Shaping a two-helix minibinder against a Spirosoma peptidase C39-like protein

The starting design is a 66-residue minibinder that lays two helices against its target, a peptidase C39-like domain-containing protein from Spirosoma (the sequence shown may be a single domain). All structures and binding changes here come from a computational model judging predicted interfaces, and none is measured.

Target sequence: MAETMYFTIAGEMPKIAQPSDSTCWAAVGTMMVSWRDQVSYSIETAIDNLGSDFRYLFDNNLSLMPDRNEDFATATGMKFNWPRCETPESILQLLQNYGPLLVIDDETPDSINFLRHARIIIGIDGESTPSKIYLSIINPDGGFTQDELFETFTAKYESLADDSRYKVQMMHY

Starting binder: NEEDFKNFQKRIKELFEELKEALEAKEKGEDAEDKIELVLLRIKIKIASYARKLIRDKIYEKFYGQ

The predicted pose of the binder on its target:
């Protein structure tokens, strides 16, 4: 577990704040395609490239419903797999192999109300603090990078993972 | 629903397999205590998450649905 548990993605990823409460998907999508191309796209430009269905959602300030996640991955050219219990080691390997990881989670895992949200994992650090593992995550709610304990991430991620509507909870190149 | 429970079963099985691996490493004399602690915490989280999901689904059904 403790060997070389430290990684940060190569390349630059712009930190983009979502323009409304419903549009985290647009911000993270823009950040992912910007990283892929190493170009800082505006959200407007990135959404124009996704096609009319996503343009409609964005123009009307609509959420990306879970049953559209696979379509969204296809439109952005991202790969996806069905949810599994991620370990620190599996996150490290995903980052090493594919770069940034778009994840969909529940920001209020202790609440009876879901707060579905999309964020981007860009790094992992299991070496700076003994017996603790942190993920470096870009949060479009404000457009900033945060460090989050792996167990805290797990609570958010696993809150949605058994729900059959969330067959796609992680996307990457 | 039935698919949700199957998803939970698959994921909880994965966690118990990880626990088994961590316990086997400890029996071989490896320093596995932190790994065991983390896996146990993840199991607790998964069980609590599924229980909370069942409660959330029941509340939704009662107030908005069928």

The binder's first helix runs along two target loops, P83 to C85 and D162 to S164. Its second helix crosses the target helix bearing E151, T154 and E158, then reaches a loop around P109 and I112. Residues numbered up to 66 are the binder's, and all higher numbers are the target's. Each trial mutates the baseline, meaning the best design so far, and is compared with it.

1. With E18->L, D34->E and L38->F made together, is predicted binding stronger or weaker? Much stronger. On the first helix, L18 rests against target T87, which the glutamate only grazed. On the second, E34 keeps the aspartate's hydrogen bond to target S131, while F38 trades the leucine's contact with P88 for a seat against P130, F150 and E151. Better nonpolar packing probably outweighs the losses elsewhere, which include binder R11's salt bridge to D162, but no single mutation can take the credit. All three enter the baseline.

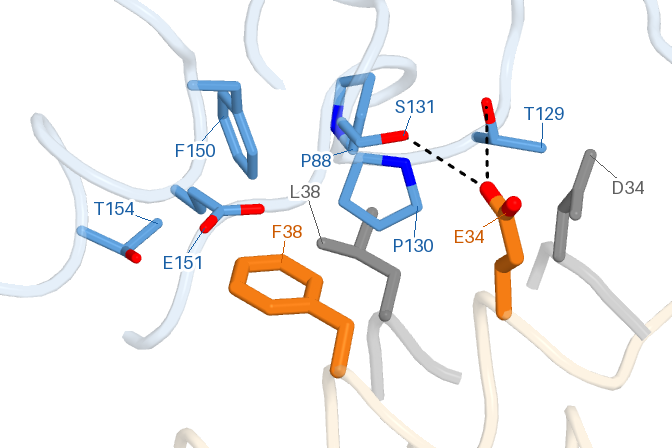
L38->F and D34->E near target P88, P130, S131, F150 and E151, with old side chains in gray, new ones in orange and target residues in blue. These views use one predicted model apiece and draw its polar contacts as dashes; the text counts only contacts that most of the models share.

2. What would you expect from S49->D, midway along the second helix? Expect roughly unchanged binding. The serine only brushes target S159, and the aspartate does no more than brush P109, E158 and S159. The added negative charge seems too loosely engaged to matter, even beside a glutamate. The baseline keeps S49.

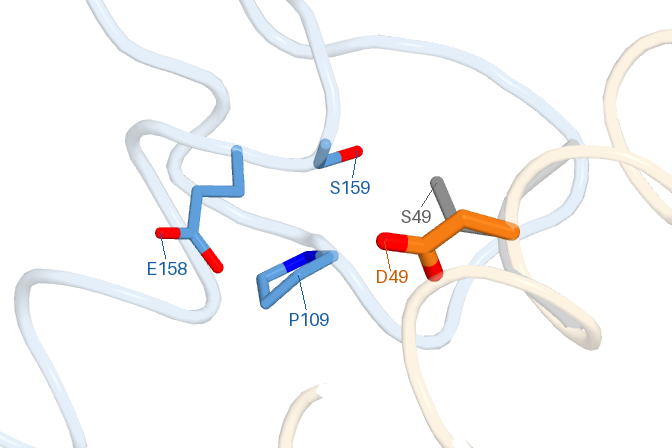
S49->D beside target P109, E158 and S159.

3. Which direction does predicted binding move with I45->R? Upward. In the baseline, I45 faces the target helix without any lasting contact. Arginine reaches it, hydrogen bonding to T154, lying against A155 and forming a salt bridge with E158. A long side chain with a positive, hydrogen-donating tip appears well suited to this polar, acidic surface. R45 joins the baseline.

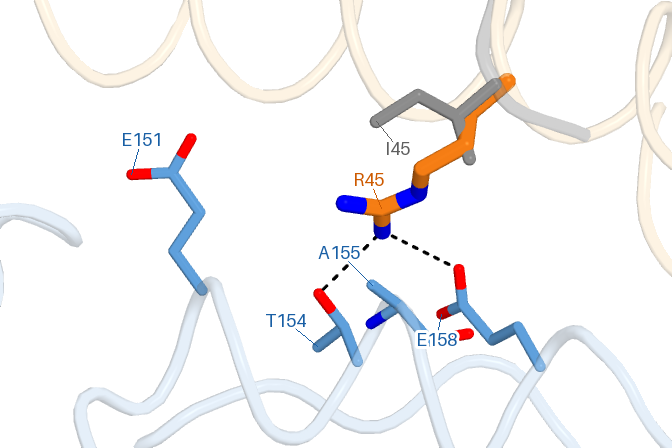
I45->R beside target E151, T154, A155 and E158.

4. Does combining R45->M, Y50->H and R52->H improve binding? No, it is predicted to be far worse. Methionine gives up all of R45's contacts with target T154, A155 and E158. H50 only skims D162, where the tyrosine sat firmly. H52 loses the arginine's hydrogen bond to the P109 backbone and its contact with D110, and just grazes I112. The second helix loosens at several points at once, so the blame cannot be divided. The baseline stays.

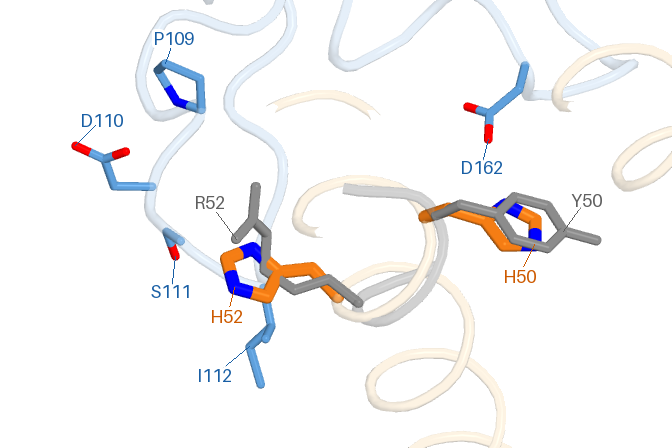
R52->H and Y50->H with target P109, D110, I112 and D162.

5. Is the L41->R variant modelled as a stronger or a weaker binder? Neither; the two are about equal. The leucine leans on target E151, and the arginine forms a salt bridge with it instead, while binder F38 loses touch with T154. An exposed ion pair competes with water and may be worth no more than the packing it replaces. L41 remains.

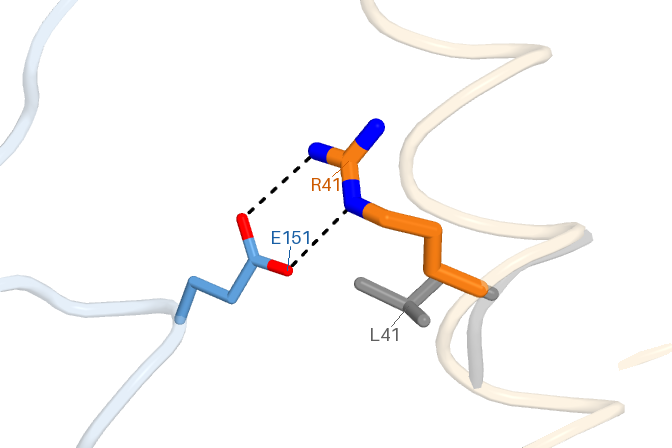
L41->R next to target E151.

6. What would you expect if F8->K were applied to the first helix? Expect weaker binding, most likely. The lysine lies against target D162, which the phenylalanine hardly reaches in this baseline, but forms no salt bridge. Elsewhere, binder Y50 and R52 gain hydrogen bonds, while R11 leaves target R84 and F38 leaves T154. These mixed changes do not clearly explain the drop, though the ring may help support the binder's own fold. F8 is kept.

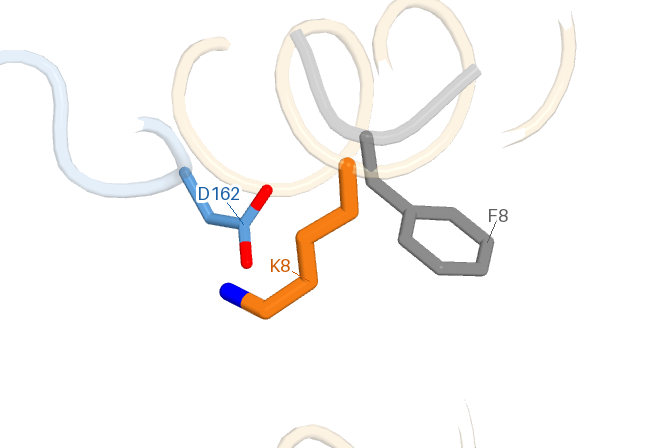
F8->K next to target D162.

7. Where does predicted binding go with D31->E, F38->H and I55->T? Downward. Position 31, in the binder's loop, has no stable target contact with either residue. H38 still meets target P130, F150 and E151 but not T154, and T55 drops the isoleucine's contact with I112. The binder also shifts on the target. Making two hydrophobic contact residues more polar is a plausible cause, though neither change is isolated. The baseline is unchanged.

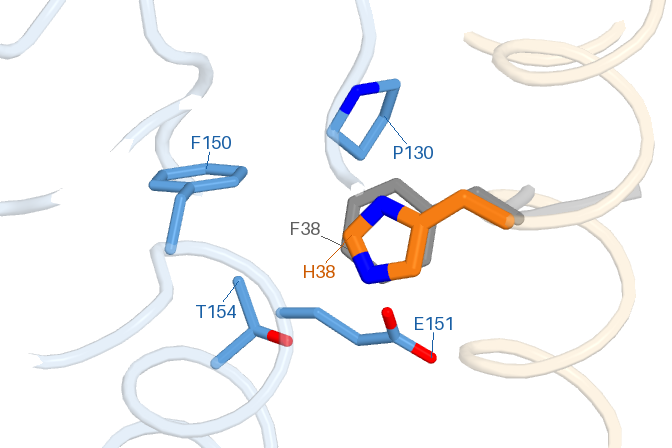
F38->H among target P130, F150, E151 and T154.

8. Does R45->V make the binder hold the target better? No, the model has it binding worse. Valine makes no sustained contact, so the hydrogen bond to target T154, the contact with A155 and the salt bridge to E158 all vanish. Isoleucine and methionine also failed to engage this helix steadily in their trials, which suggests that the position needs both reach and a polar tip. R45 stays.

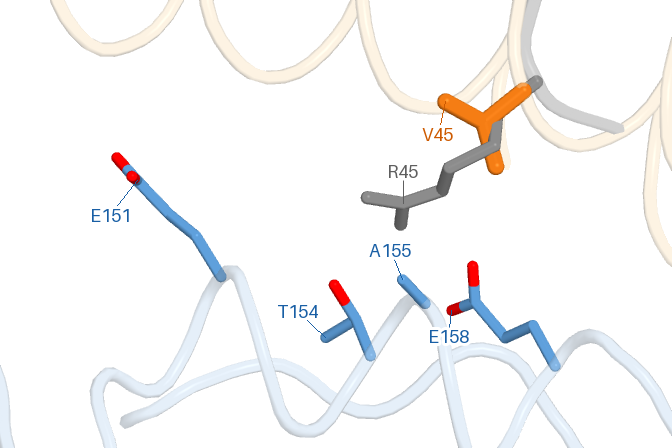
R45->V beside target E151, T154, A155 and E158.

9. Stronger or weaker: what is predicted for K13->E, F38->L and S49->K together? Weaker. Position 13 stays clear of the target. L38 touches target F150 and E151 but loses P130 and T154. K49 exchanges the serine's hydrogen bond to D162 in this baseline for a salt bridge with D106 and hydrogen bonds to S159 and the backbone of P109 and S111. Nearby, binder R52 slips off D110 and I55 off I112. The new polar bonds apparently fail to repay the lost packing, although K49 alone is untested. None is carried forward.

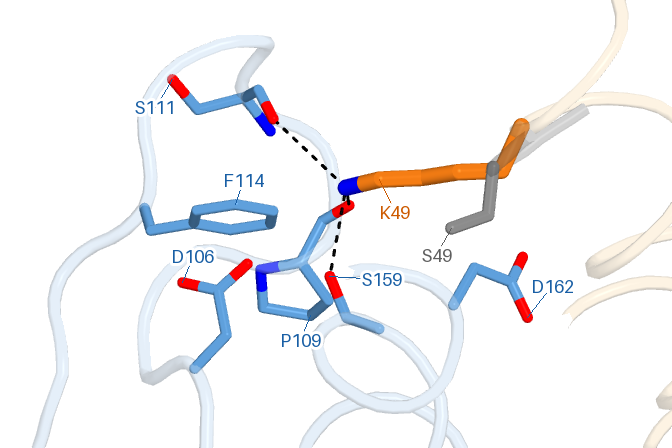
S49->K among target D106, P109, S111, S159 and D162.

10. What should you expect from R11->E, F38->M and I55->F? Probably weaker binding. R11 lies against target R84, C85 and A161, whereas E11 keeps only C85 and brings a negative charge close to D162. M38 retains P130 and E151 but loses F150 and T154. F55 touches I112, as the isoleucine did. Charge repulsion and the missing ring at 38 are both reasonable suspects. The baseline stands.

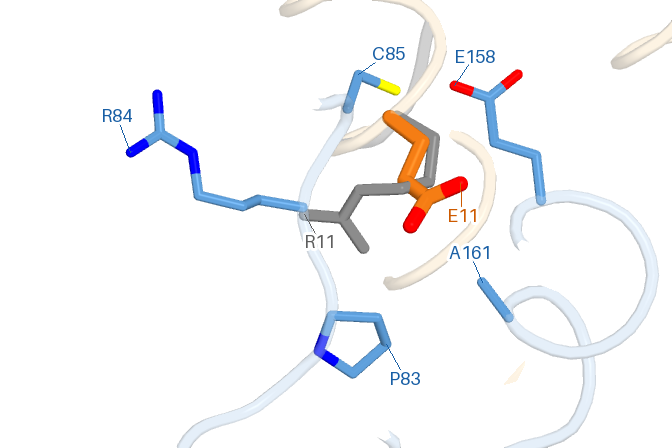
R11->E near target P83, R84, C85, E158 and A161.

11. Which way does computed binding move with R11->H? Upward. Histidine gives up the arginine's contact with target R84 but keeps C85 and A161, and adds hydrogen bonds to the P83 backbone and to D162. Binder N7 and K10 also gain bonds to the target backbone. The compact ring seems to link the two target loops better than arginine does, without glutamate's repulsion. H11 enters the baseline.

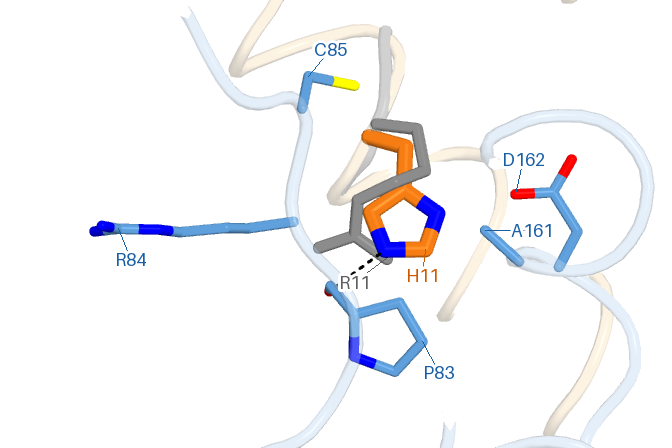
R11->H among target P83, R84, C85, A161 and D162.

12. Does L18->F raise predicted binding? No, it stays about the same. The leucine already rests on target T87, and the phenylalanine extends that contact to C85. Leucine may supply all the nonpolar cover this spot can use, leaving little for a larger ring to add. L18 is retained.

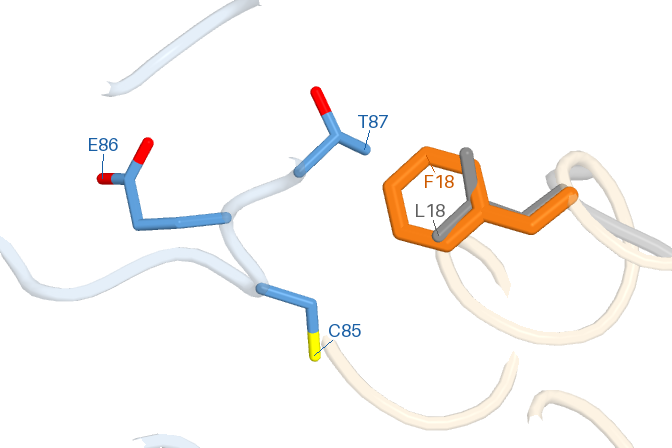
L18->F beside target C85, E86 and T87.

13. Do E34->M, R42->I and R56->D give stronger or weaker predicted binding? Far weaker, and the model can no longer place the binder reliably. In the baseline, E34 lies against target T129 and P130 and hydrogen bonds to S131. R42 bonds to the E86 backbone, touches T154 and pairs with E158. R56 bonds to the I112 backbone and rests on I112 and F114. The new contacts cannot be read, but removing anchors along the whole second helix, including two positive charges facing an acidic target, could explain the collapse. The baseline holds.

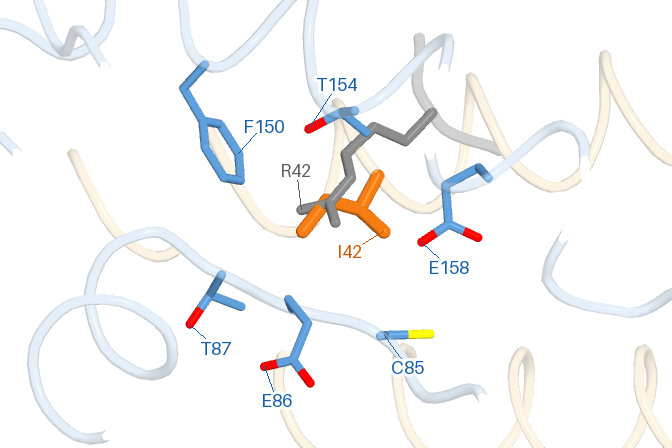
R42->I near target C85, E86, T87, F150, T154 and E158.

14. What would you expect of E3->L, L18->V and Y50->I? Expect binding to weaken. L3 touches target S164 just as the glutamate did. The shorter V18 scarcely reaches T87, I50 makes only glancing contact with D162, and binder E14 comes away from C85. The smaller side chains at 18 and 50 are the likelier causes, though their shares are unknown. These mutations are set aside.

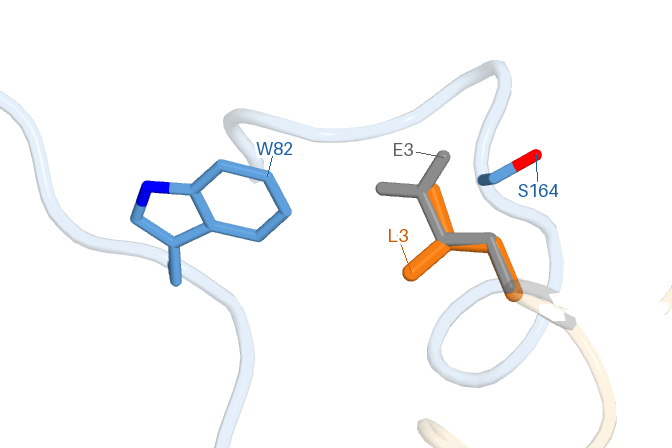
E3->L near target W82 and S164.

15. In which direction does R42->Q take predicted binding? Steeply downward, leaving no trustworthy placement of the binder. The arginine ties the backbone of target E86 to T154 and E158 on the target helix. Glutamine can donate hydrogen bonds, but it is shorter and cannot form the salt bridge. This lone mutation points to R42 as a central anchor, and its loss might be enough to account for trial 13. R42 stays.

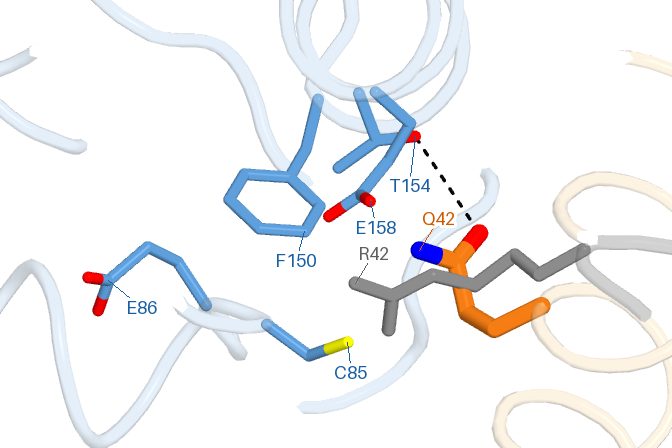
R42->Q near target C85, E86, F150, T154 and E158.

16. Does L41->A help the binder bind? No, predicted binding is about the same. Alanine gives up the leucine's contact with target E151, and binder R45 loses a hydrogen bond to that residue's backbone. Since leucine, arginine and alanine fare alike, position 41 seems to contribute little. The baseline keeps L41.

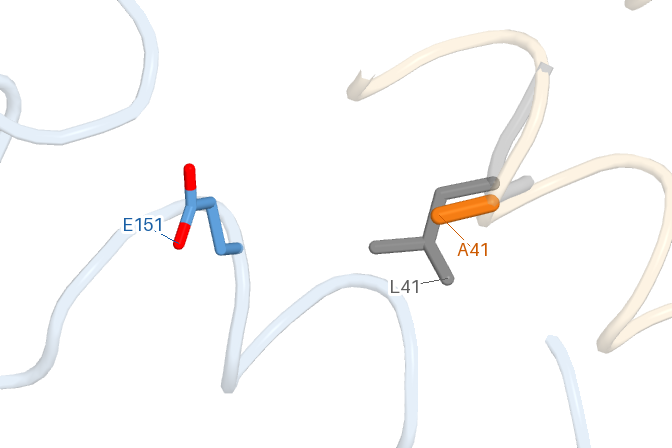
L41->A next to target E151.

The best design overall is the one from trial 11, carrying R11->H, E18->L, D34->E, L38->F and I45->R. It is predicted to bind far better than the starting design, and its interface is modelled with confidence.

Final binder: NEEDFKNFQKHIKELFELLKEALEAKEKGEDAEEKIEFVLLRIKRKIASYARKLIRDKIYEKFYGQ

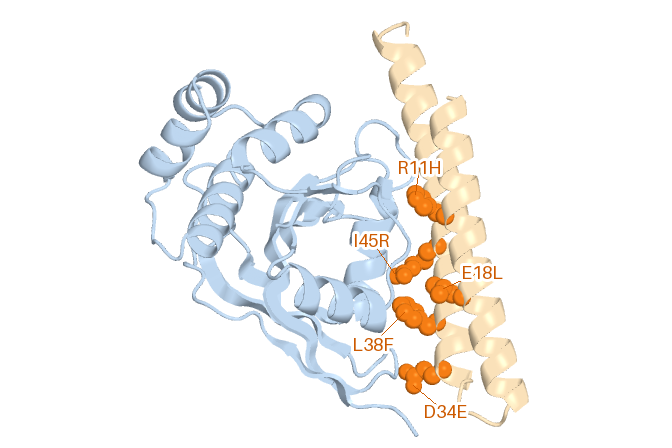
The whole final complex, with the target in pale blue, the binder in pale orange and the side chains that differ from the start as orange spheres.

For this target, the predictions favor long, positive side chains facing the acidic helix. The clearest case is binder R42, which links the target's E86 backbone to E158. R45 comes next, bonding to T154, although its salt bridge to E158 is absent from the final model. On the first helix, they favor histidine at 11, hydrogen bonding between target P83 and D162, and phenylalanine over lysine at 8.

They also lean toward phenylalanine at 38 against target P130 and F150, leucine or phenylalanine at 18 against T87, tyrosine at 50 against D162, and R52, I55 and R56 along the I112 loop. The case for holding these contacts rests on combined mutations and is less certain. Position 41 is tolerant, and 49 accepts serine or aspartate.

The predictions argue against replacing R42, putting short hydrophobic residues at 45 and, more tentatively, placing a negative charge at 11 or removing the phenylalanine at 38. They also give no reason to add a salt bridge at the expense of existing packing.